# Mutating a minibinder against a Post-SET domain-containing protein from Bacteroidota

Target sequence: MEKTLDTINIELKVYAVLSEPDNIWMQGDIEIFINGEKPYNEGDIIDSYILQESLIKNGSYFIFSCSCGIPQCSGWLKGINVTHTTNTITWEDLNHNKIWNFEKSKIEQDLKNINEEVKIFKQYFAGKKIEYVGCGYNL

Starting binder sequence: GKISLEYVRLRLKDKGIRVFLFKEELDDDDDDDRYRIPLIVIDADGKAKFYEKEVDDDDEIEIPKDEDELRSLIKSFEDDAELIIN

A model of the two together, with the target as the first chain:
Amino acid sequence: MEKTLDTINIELKVYAVLSEPDNIWMQGDIEIFINGEKPYNEGDIIDSYILQESLIKNGSYFIFSCSCGIPQCSGWLKGINVTHTTNTITWEDLNHNKIWNFEKSKIEQDLKNINEEVKIFKQYFAGKKIEYVGCGYNL
Amino acid sequence: GKISLEYVRLRLKDKGIRVFLFKEELDDDDDDDRYRIPLIVIDADGKAKFYEKEVDDDDEIEIPKDEDELRSLIKSFEDDAELIIN
């Protein structure tokens, strides 16, 4: 029948990390929800560089990965096939037989919002002498 | 003093307003633990407002479960005229 656009939400998660008795920093990570659910395993990470590259051209991209940095450790044997049209982006996950169609502007807006949040948090926590680490590239 | 920060991200659906709630544990020479609770509200235009509240017990601030509770949280941090989620 007719295709329906799927709902995607890309959000920034921020938390404190204590690595030594006197060393604390704020960590930012990306989270993705498709139709209200995470399309990856608990503990998996989002590669923000690869996500950003996937918005430029068609290709196969390891957007999701094991926290160790090796996608295959978490069952990502094939990258997400990303296909662009004028106003939509299609993600095909051959590992789990899933396909999603998104409004491209929604993804672009979410990433713009994340970039704003990172700038705000960097400034705010710098005033408290706390470093912010994590996704903060011009998304 | 010791600073311990926690993060709770909340979003008002369909309005583009983002709310971030943090907790700072204050460590001073006083007898009781004290906490500073930053609330950061980012409107649809990307403009941030910063609020801070001190509490004696970190459970005095409940995590909002829905939009109405989130609006009440924001009001508890500012006068009603400064609520930007409406």

All structures and outcomes here were computed rather than measured, and may not reflect real binding.

## Trial 1: glutamate 24 to proline, glutamate 52 to aspartate

Both binder glutamates formed salt bridges with the target's Lys128, and Glu52 also hydrogen-bonded to its Tyr124. The predicted call: far worse. The model could not place the binder reliably. Proline may have disrupted its strand, or aspartate may have been too short.

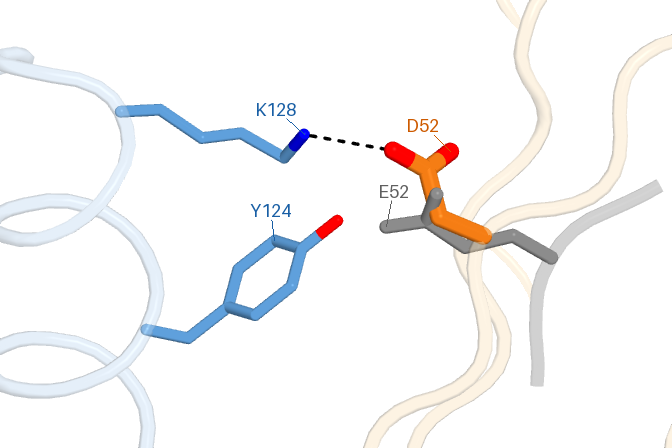
Glutamate 52 to aspartate near Tyr124 and Lys128, with the old side chain gray, the new one orange and target residues blue. Only one of the repeated predictions is pictured each time, with dashes for its possible hydrogen bonds; the description keeps to bonds found in a majority of the models.

## Trial 2: leucine 5 to valine, arginine 11 to lysine, glutamate 52 to phenylalanine

Leu5 lay against the target's Met26 and Phe125, Arg11 paired with its Glu11, and Glu52 reached its Tyr124 and Lys128. On a quick pass, the predictions suggested these hurt binding. Val5 kept only Met26, while Lys11 and Phe52 made no lasting contact. Any of those losses could have mattered.

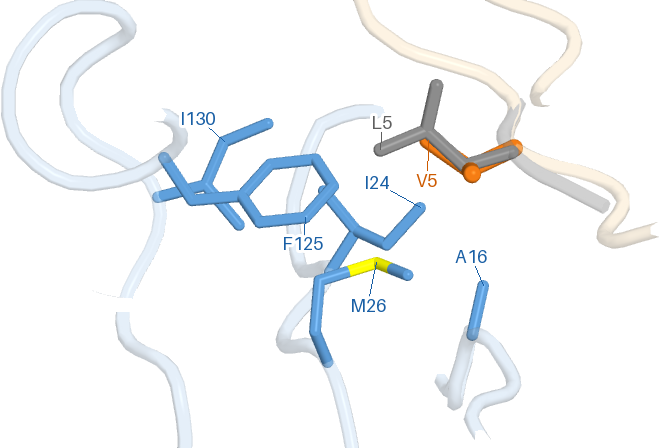
Leucine 5 to valine, with target Ala16, Ile24, Met26, Phe125 and Ile130.

## Trial 3: arginine 18 to histidine, glutamate 24 to serine, phenylalanine 50 to isoleucine

Arg18 engaged the target's Asn113, Glu116 and Glu117, Glu24 its Lys128, and Phe50 its Ile120 and Tyr124. Relative to the incumbent, predicted binding was far worse, with no dependable placement. Mostly uncharged histidine plausibly suited the acidic patch poorly, but the mutations could not be separated.

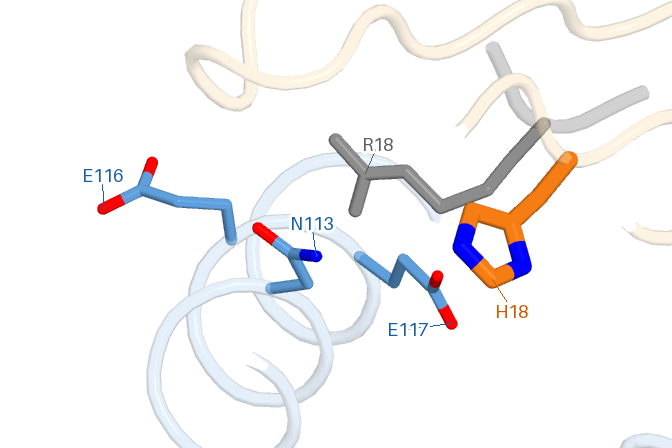
Arginine 18 to histidine beside target Asn113, Glu116 and Glu117.

## Trial 4: alanine 48 to glycine

Ala48 rested on the target's Ile120. The verdict was that this seemed to help predicted binding, and it became the incumbent. Gly48 only grazed Ile120, while binder Phe50 gained target Gln123 and binder Arg11 lost its salt bridge. Removing the methyl perhaps let the sheet settle differently against the target helix.

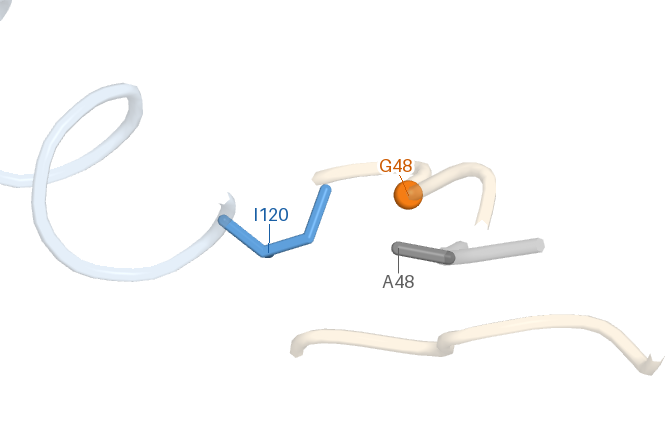
Alanine 48 to glycine next to target Ile120.

## Trial 5: valine 8 to isoleucine, phenylalanine 50 to alanine

Val8 had no regular target contact, whereas Phe50 covered the target's Ile120, Gln123 and Tyr124. The computed call: better, and both were carried forward. Ala50 hardly reached the target, but binder Ile40 and Ile85 now met Ile120, and binder Ile84 met Tyr124. Losing the ring may have made room for them, though Ile8 could also have contributed.

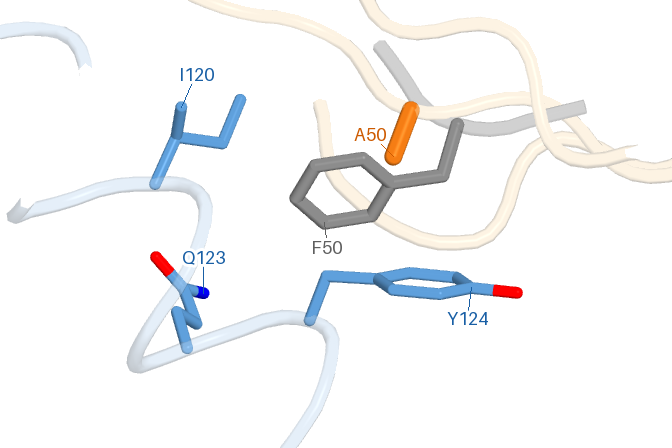
Phenylalanine 50 to alanine, with target Ile120, Gln123 and Tyr124.

## Trial 6: arginine 9 to glutamine, proline 38 to alanine

Arg9 paired with the target's Glu117, and Pro38 sat on its Tyr124. At a glance, the pair looked binding-neutral in the model, so the incumbent stayed. Gln9 only brushed target Glu11 and Leu12, suggesting the salt bridge was dispensable here. Ala38 still met Tyr124.

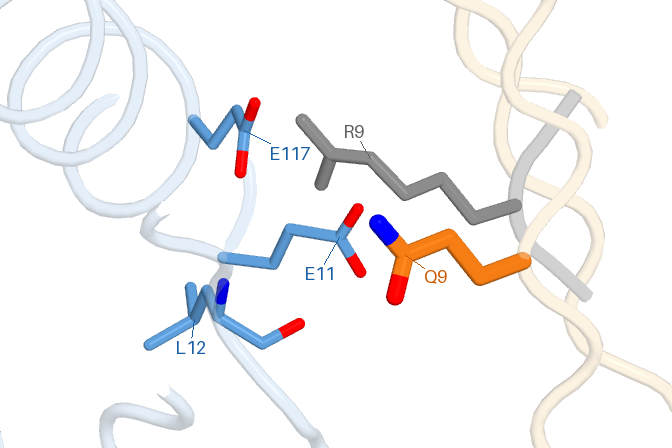
Arginine 9 to glutamine near target Glu11, Leu12 and Glu117.

## Trial 7: arginine 18 to proline, isoleucine 40 to tyrosine

Arg18 held the target's Asn113, Glu116 and Glu117, while Ile40 nestled among its Ile120, Phe121 and Tyr124. Against the incumbent, this was expected to bind far worse. No trustworthy complex emerged. Proline removed both a charge and a backbone hydrogen-bond donor, and tyrosine may have crowded the hydrophobic center.

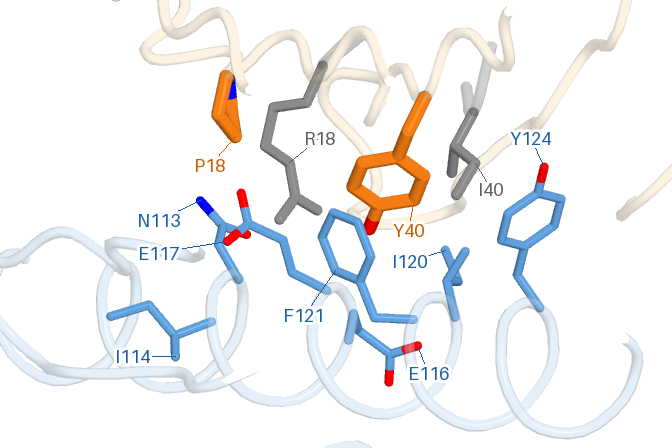
Arginine 18 to proline and isoleucine 40 to tyrosine, with target residues including Asn113, Glu117, Phe121 and Tyr124.

## Trial 8: phenylalanine 20 to leucine, lysine 49 to alanine

Phe20 pressed on the target's Glu117 and Phe121, and Lys49 skimmed its Ile120. The assessment was that these seemed to hurt predicted binding badly. The binder's position became uncertain. Losing the ring against Phe121 was the likelier cause, given how little Lys49 touched.

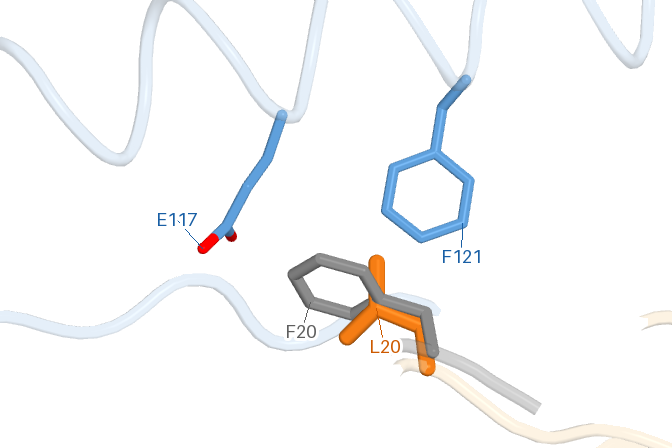
Phenylalanine 20 to leucine beside target Glu117 and Phe121.

## Trial 9: arginine 18 to lysine

Arg18 hydrogen-bonded to the target's Asn113, including its backbone, and bridged to Glu116 and Glu117. The modelled call: far worse. Lys18 kept only the Glu117 salt bridge. Charge alone was apparently insufficient, probably because arginine's broad guanidinium group can serve several partners at once.

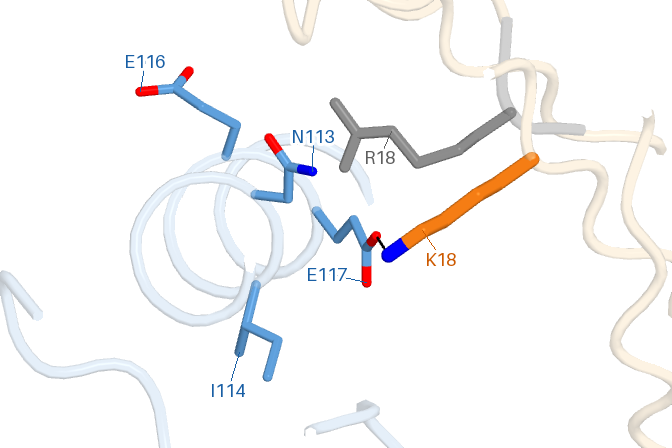
Arginine 18 to lysine, with target Asn113, Ile114, Glu116 and Glu117.

## Trial 10: proline 38 to phenylalanine

Pro38 leaned on the target's Tyr124. A quick look at the prediction suggested this hurt binding greatly. Phe38 still touched Tyr124, but binder Glu52 lost its hydrogen bond there, and binder Tyr7 and Ile40 lost target Phe121 and Ile120, respectively. The bulky ring probably propped the surfaces apart.

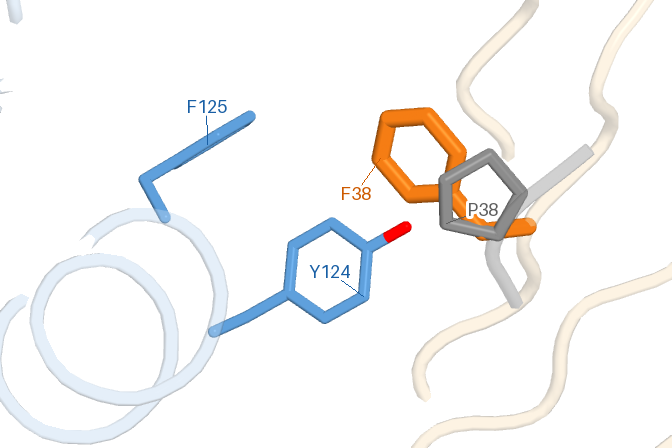
Proline 38 to phenylalanine near target Tyr124 and Phe125.

## Trial 11: arginine 9 to proline, arginine 18 to histidine, phenylalanine 20 to methionine

All three original residues contacted the target's Glu117; Arg18 also held Asn113 and Glu116, and Phe20 met Phe121. Compared with the incumbent, computed binding was far worse. The model settled on no convincing arrangement. Two lost charges, a lost ring and a mid-strand proline were all plausible causes.

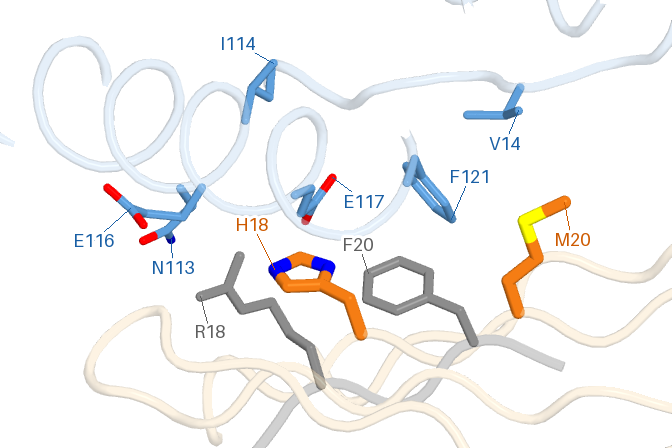
Arginine 18 to histidine and phenylalanine 20 to methionine, with target residues including Asn113, Glu116, Glu117 and Phe121.

## Trial 12: tyrosine 7 to lysine, valine 19 to isoleucine, proline 38 to leucine

Tyr7 lay on the target's Val14 and Phe121, Pro38 touched its Tyr124, and Val19 had no steady partner. The reading was that these seemed very damaging to predicted binding. Lys7 traded hydrophobic packing for bonds to target Glu11 and the Leu12 backbone. Leu38 kept Tyr124, but binder Ile40 lost it, hinting again at crowding.

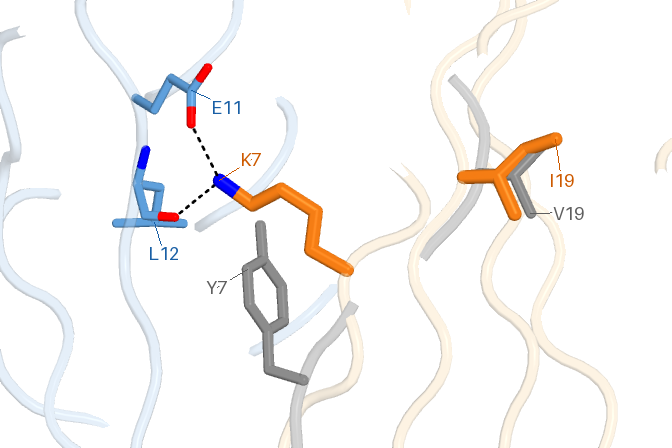
Tyrosine 7 to lysine and valine 19 to isoleucine, with target Glu11 and Leu12 and the old binder overlaid on the new pose.

## Trial 13: leucine 5 to phenylalanine, leucine 10 to lysine, arginine 71 to lysine

Leu5 touched the target's Ala16 and Met26, while Leu10 and Arg71 had no persistent target contacts. The predicted call: better, and all three entered the incumbent. Phe5 added target Ile24 and Phe125, while neither lysine engaged the target. Fuller coverage of this hydrophobic patch was the likely reason, though it was not tested alone.

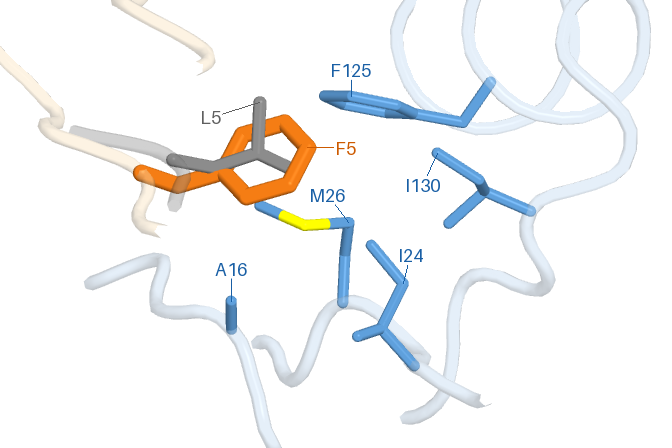
Leucine 5 to phenylalanine among target Ala16, Ile24, Met26, Phe125 and Ile130.

## Trial 14: phenylalanine 20 to arginine, isoleucine 40 to leucine

Both original residues met the target's Phe121, with Phe20 also on Glu117 and Ile40 on Ile120 and Tyr124. On first inspection, the model suggested serious harm to binding. It gave no reliable binding mode. Burying a charge was probably costly, and leucine generally suits strands less well than isoleucine.

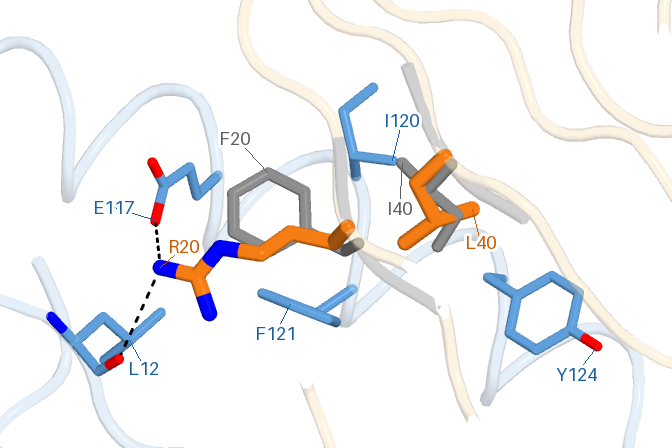
Phenylalanine 20 to arginine and isoleucine 40 to leucine, with target Leu12, Glu117, Ile120, Phe121 and Tyr124.

## Trial 15: isoleucine 3 to leucine, lysine 15 to asparagine, aspartate 45 to asparagine

Of these binder loop residues, only Ile3 consistently touched the target, at Ile24. Relative to the incumbent, the variant was predicted to bind far worse. Leu3 kept Ile24, Asn15 stayed clear, and Asn45 grazed target Glu116. Other contacts came and went without explaining so large a drop.

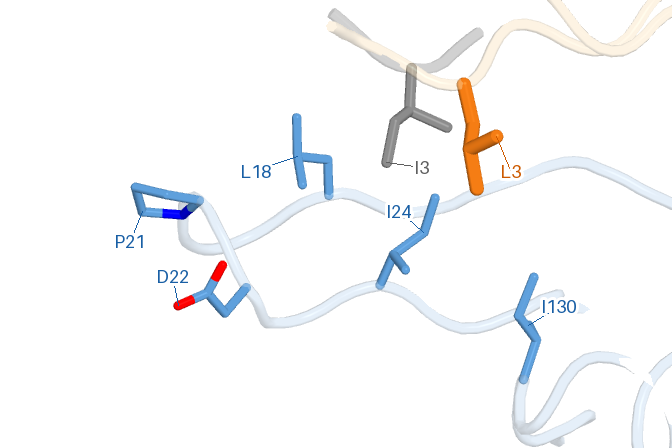
Isoleucine 3 to leucine near target Leu18, Pro21, Asp22, Ile24 and Ile130.

## Trial 16: phenylalanine 5 to leucine, arginine 9 to glutamine

Phe5 spanned the target's Ala16, Ile24, Met26 and Phe125, and Arg9 paired with its Glu117. The verdict was that these seemed to weaken predicted binding sharply. Leu5 kept only Ile24 and Met26, Gln9 lost the salt bridge, and binder Tyr7 lost its hydrogen bond to the target's Leu12 backbone. Since Gln9 was tolerated in trial 6, suspicion fell on the missing ring.

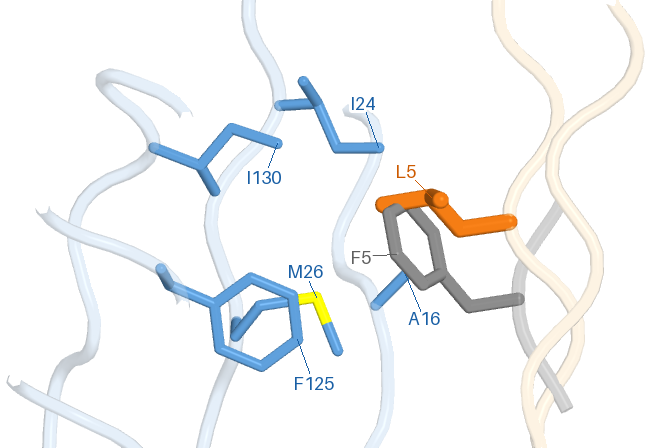
Phenylalanine 5 to leucine, with target Ala16, Ile24, Met26, Phe125 and Ile130.

## Trial 17: isoleucine 3 to alanine, arginine 18 to alanine

Ile3 contacted the target's Ile24, and Arg18 its Asn113, Glu116 and Glu117. The computed call: far worse. The binder could not be positioned with confidence. Given the lysine result, losing Arg18 probably sufficed, though Ala3 may have added to it.

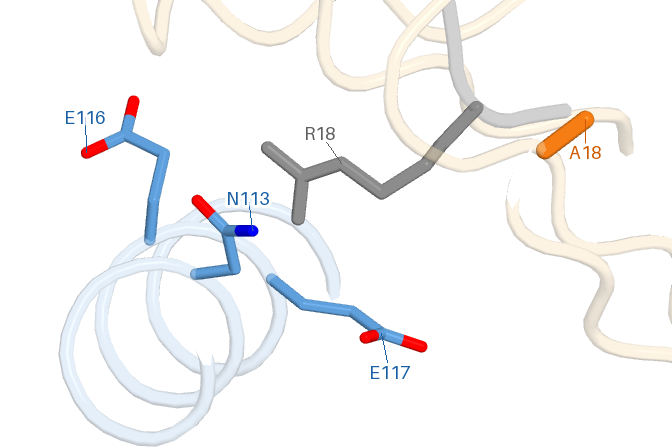
Arginine 18 to alanine beside target Asn113, Glu116 and Glu117.

## Trial 18: phenylalanine 20 to leucine, glutamate 52 to serine

Phe20 lay against the target's Glu117 and Phe121, and Glu52 paired with its Lys128. A brief look at the prediction suggested these hurt binding heavily. Leu20 kept only Phe121, Ser52 lost contact, and the binder shifted, loosening its Phe5, Tyr7 and Phe22 contacts. As in trial 8, leucine seemed a poor substitute for the ring, although it was never tried alone.

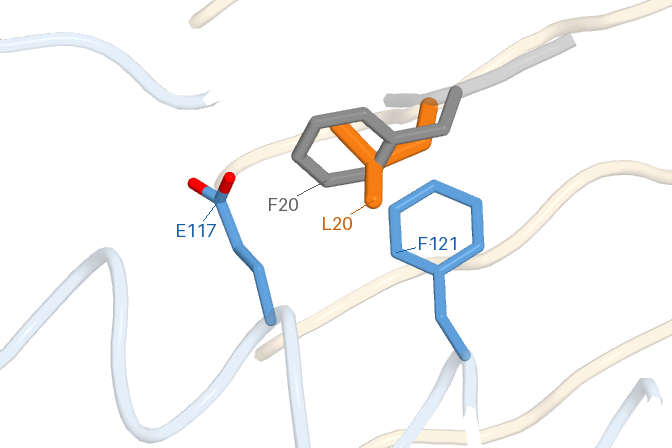
Phenylalanine 20 to leucine, with target Glu117 and Phe121.

## Trial 19: arginine 36 to isoleucine, lysine 49 to leucine

Arg36 rested on the target's Lys128 despite their like charges, and Lys49 lightly touched its Ile120. Against the incumbent, this was expected to bind worse. Ile36 only skimmed target Tyr124 and Lys128, Leu49 still grazed Ile120, and binder Glu24 regained its Lys128 salt bridge. Relieving the repulsion should have helped, so the contacts left this largely unexplained.

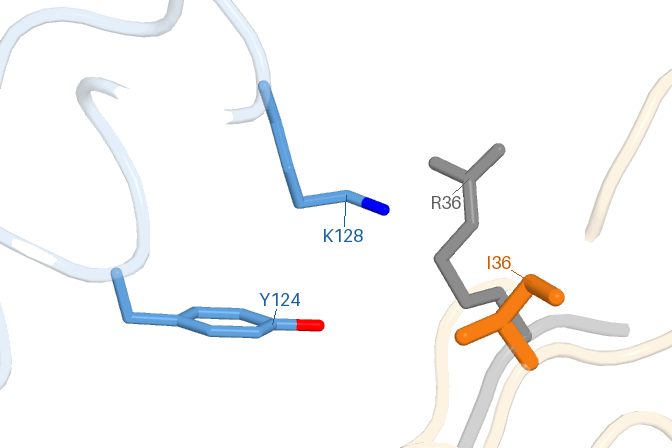
Arginine 36 to isoleucine near target Tyr124 and Lys128.

## The overall best design

The trial 13 design finished on top, with a confidently modelled interface and far better predicted binding than the start. It carried leucine 5 to phenylalanine, valine 8 to isoleucine, leucine 10 to lysine, alanine 48 to glycine, phenylalanine 50 to alanine and arginine 71 to lysine.

Final binder sequence: GKISFEYIRKRLKDKGIRVFLFKEELDDDDDDDRYRIPLIVIDADGKGKAYEKEVDDDDEIEIPKDEDELKSLIKSFEDDAELIIN

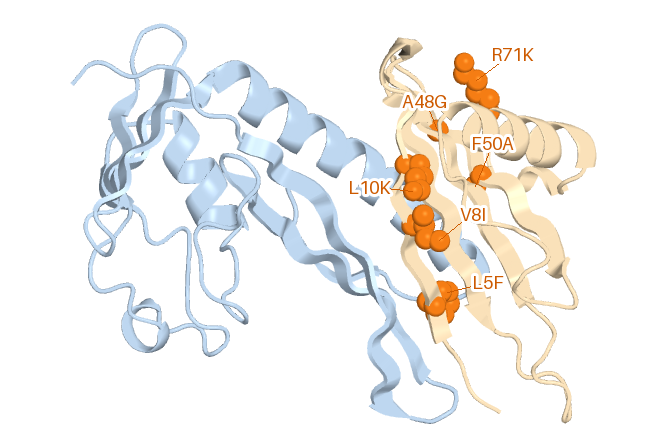
The final complex, with the target pale blue, the binder pale orange and side chains that differ from the start as orange spheres.

## What this target wants from a binder

The predictions favored arginine at binder position 18, facing the target's Asn113, Glu116 and Glu117; even lysine fell far short. They also favored an aromatic row: binder Phe5 over target Ala16, Ile24, Met26 and Phe125, with binder Tyr7, Phe20 and the unmutated Phe22 around target Phe121.

Against the target's Ile120 and Tyr124, the preferred pattern was binder isoleucines at 40, 42, 84 and 85, with small residues at 38, 48 and 50. Binder Glu52 complemented target Lys128, while Arg9 looked more negotiable. Much of this came from combined mutations, so individual credit stayed uncertain.

The predictions argued against replacing Arg18, giving up the aromatic rings, adding bulk at 38 or putting new prolines into the strands.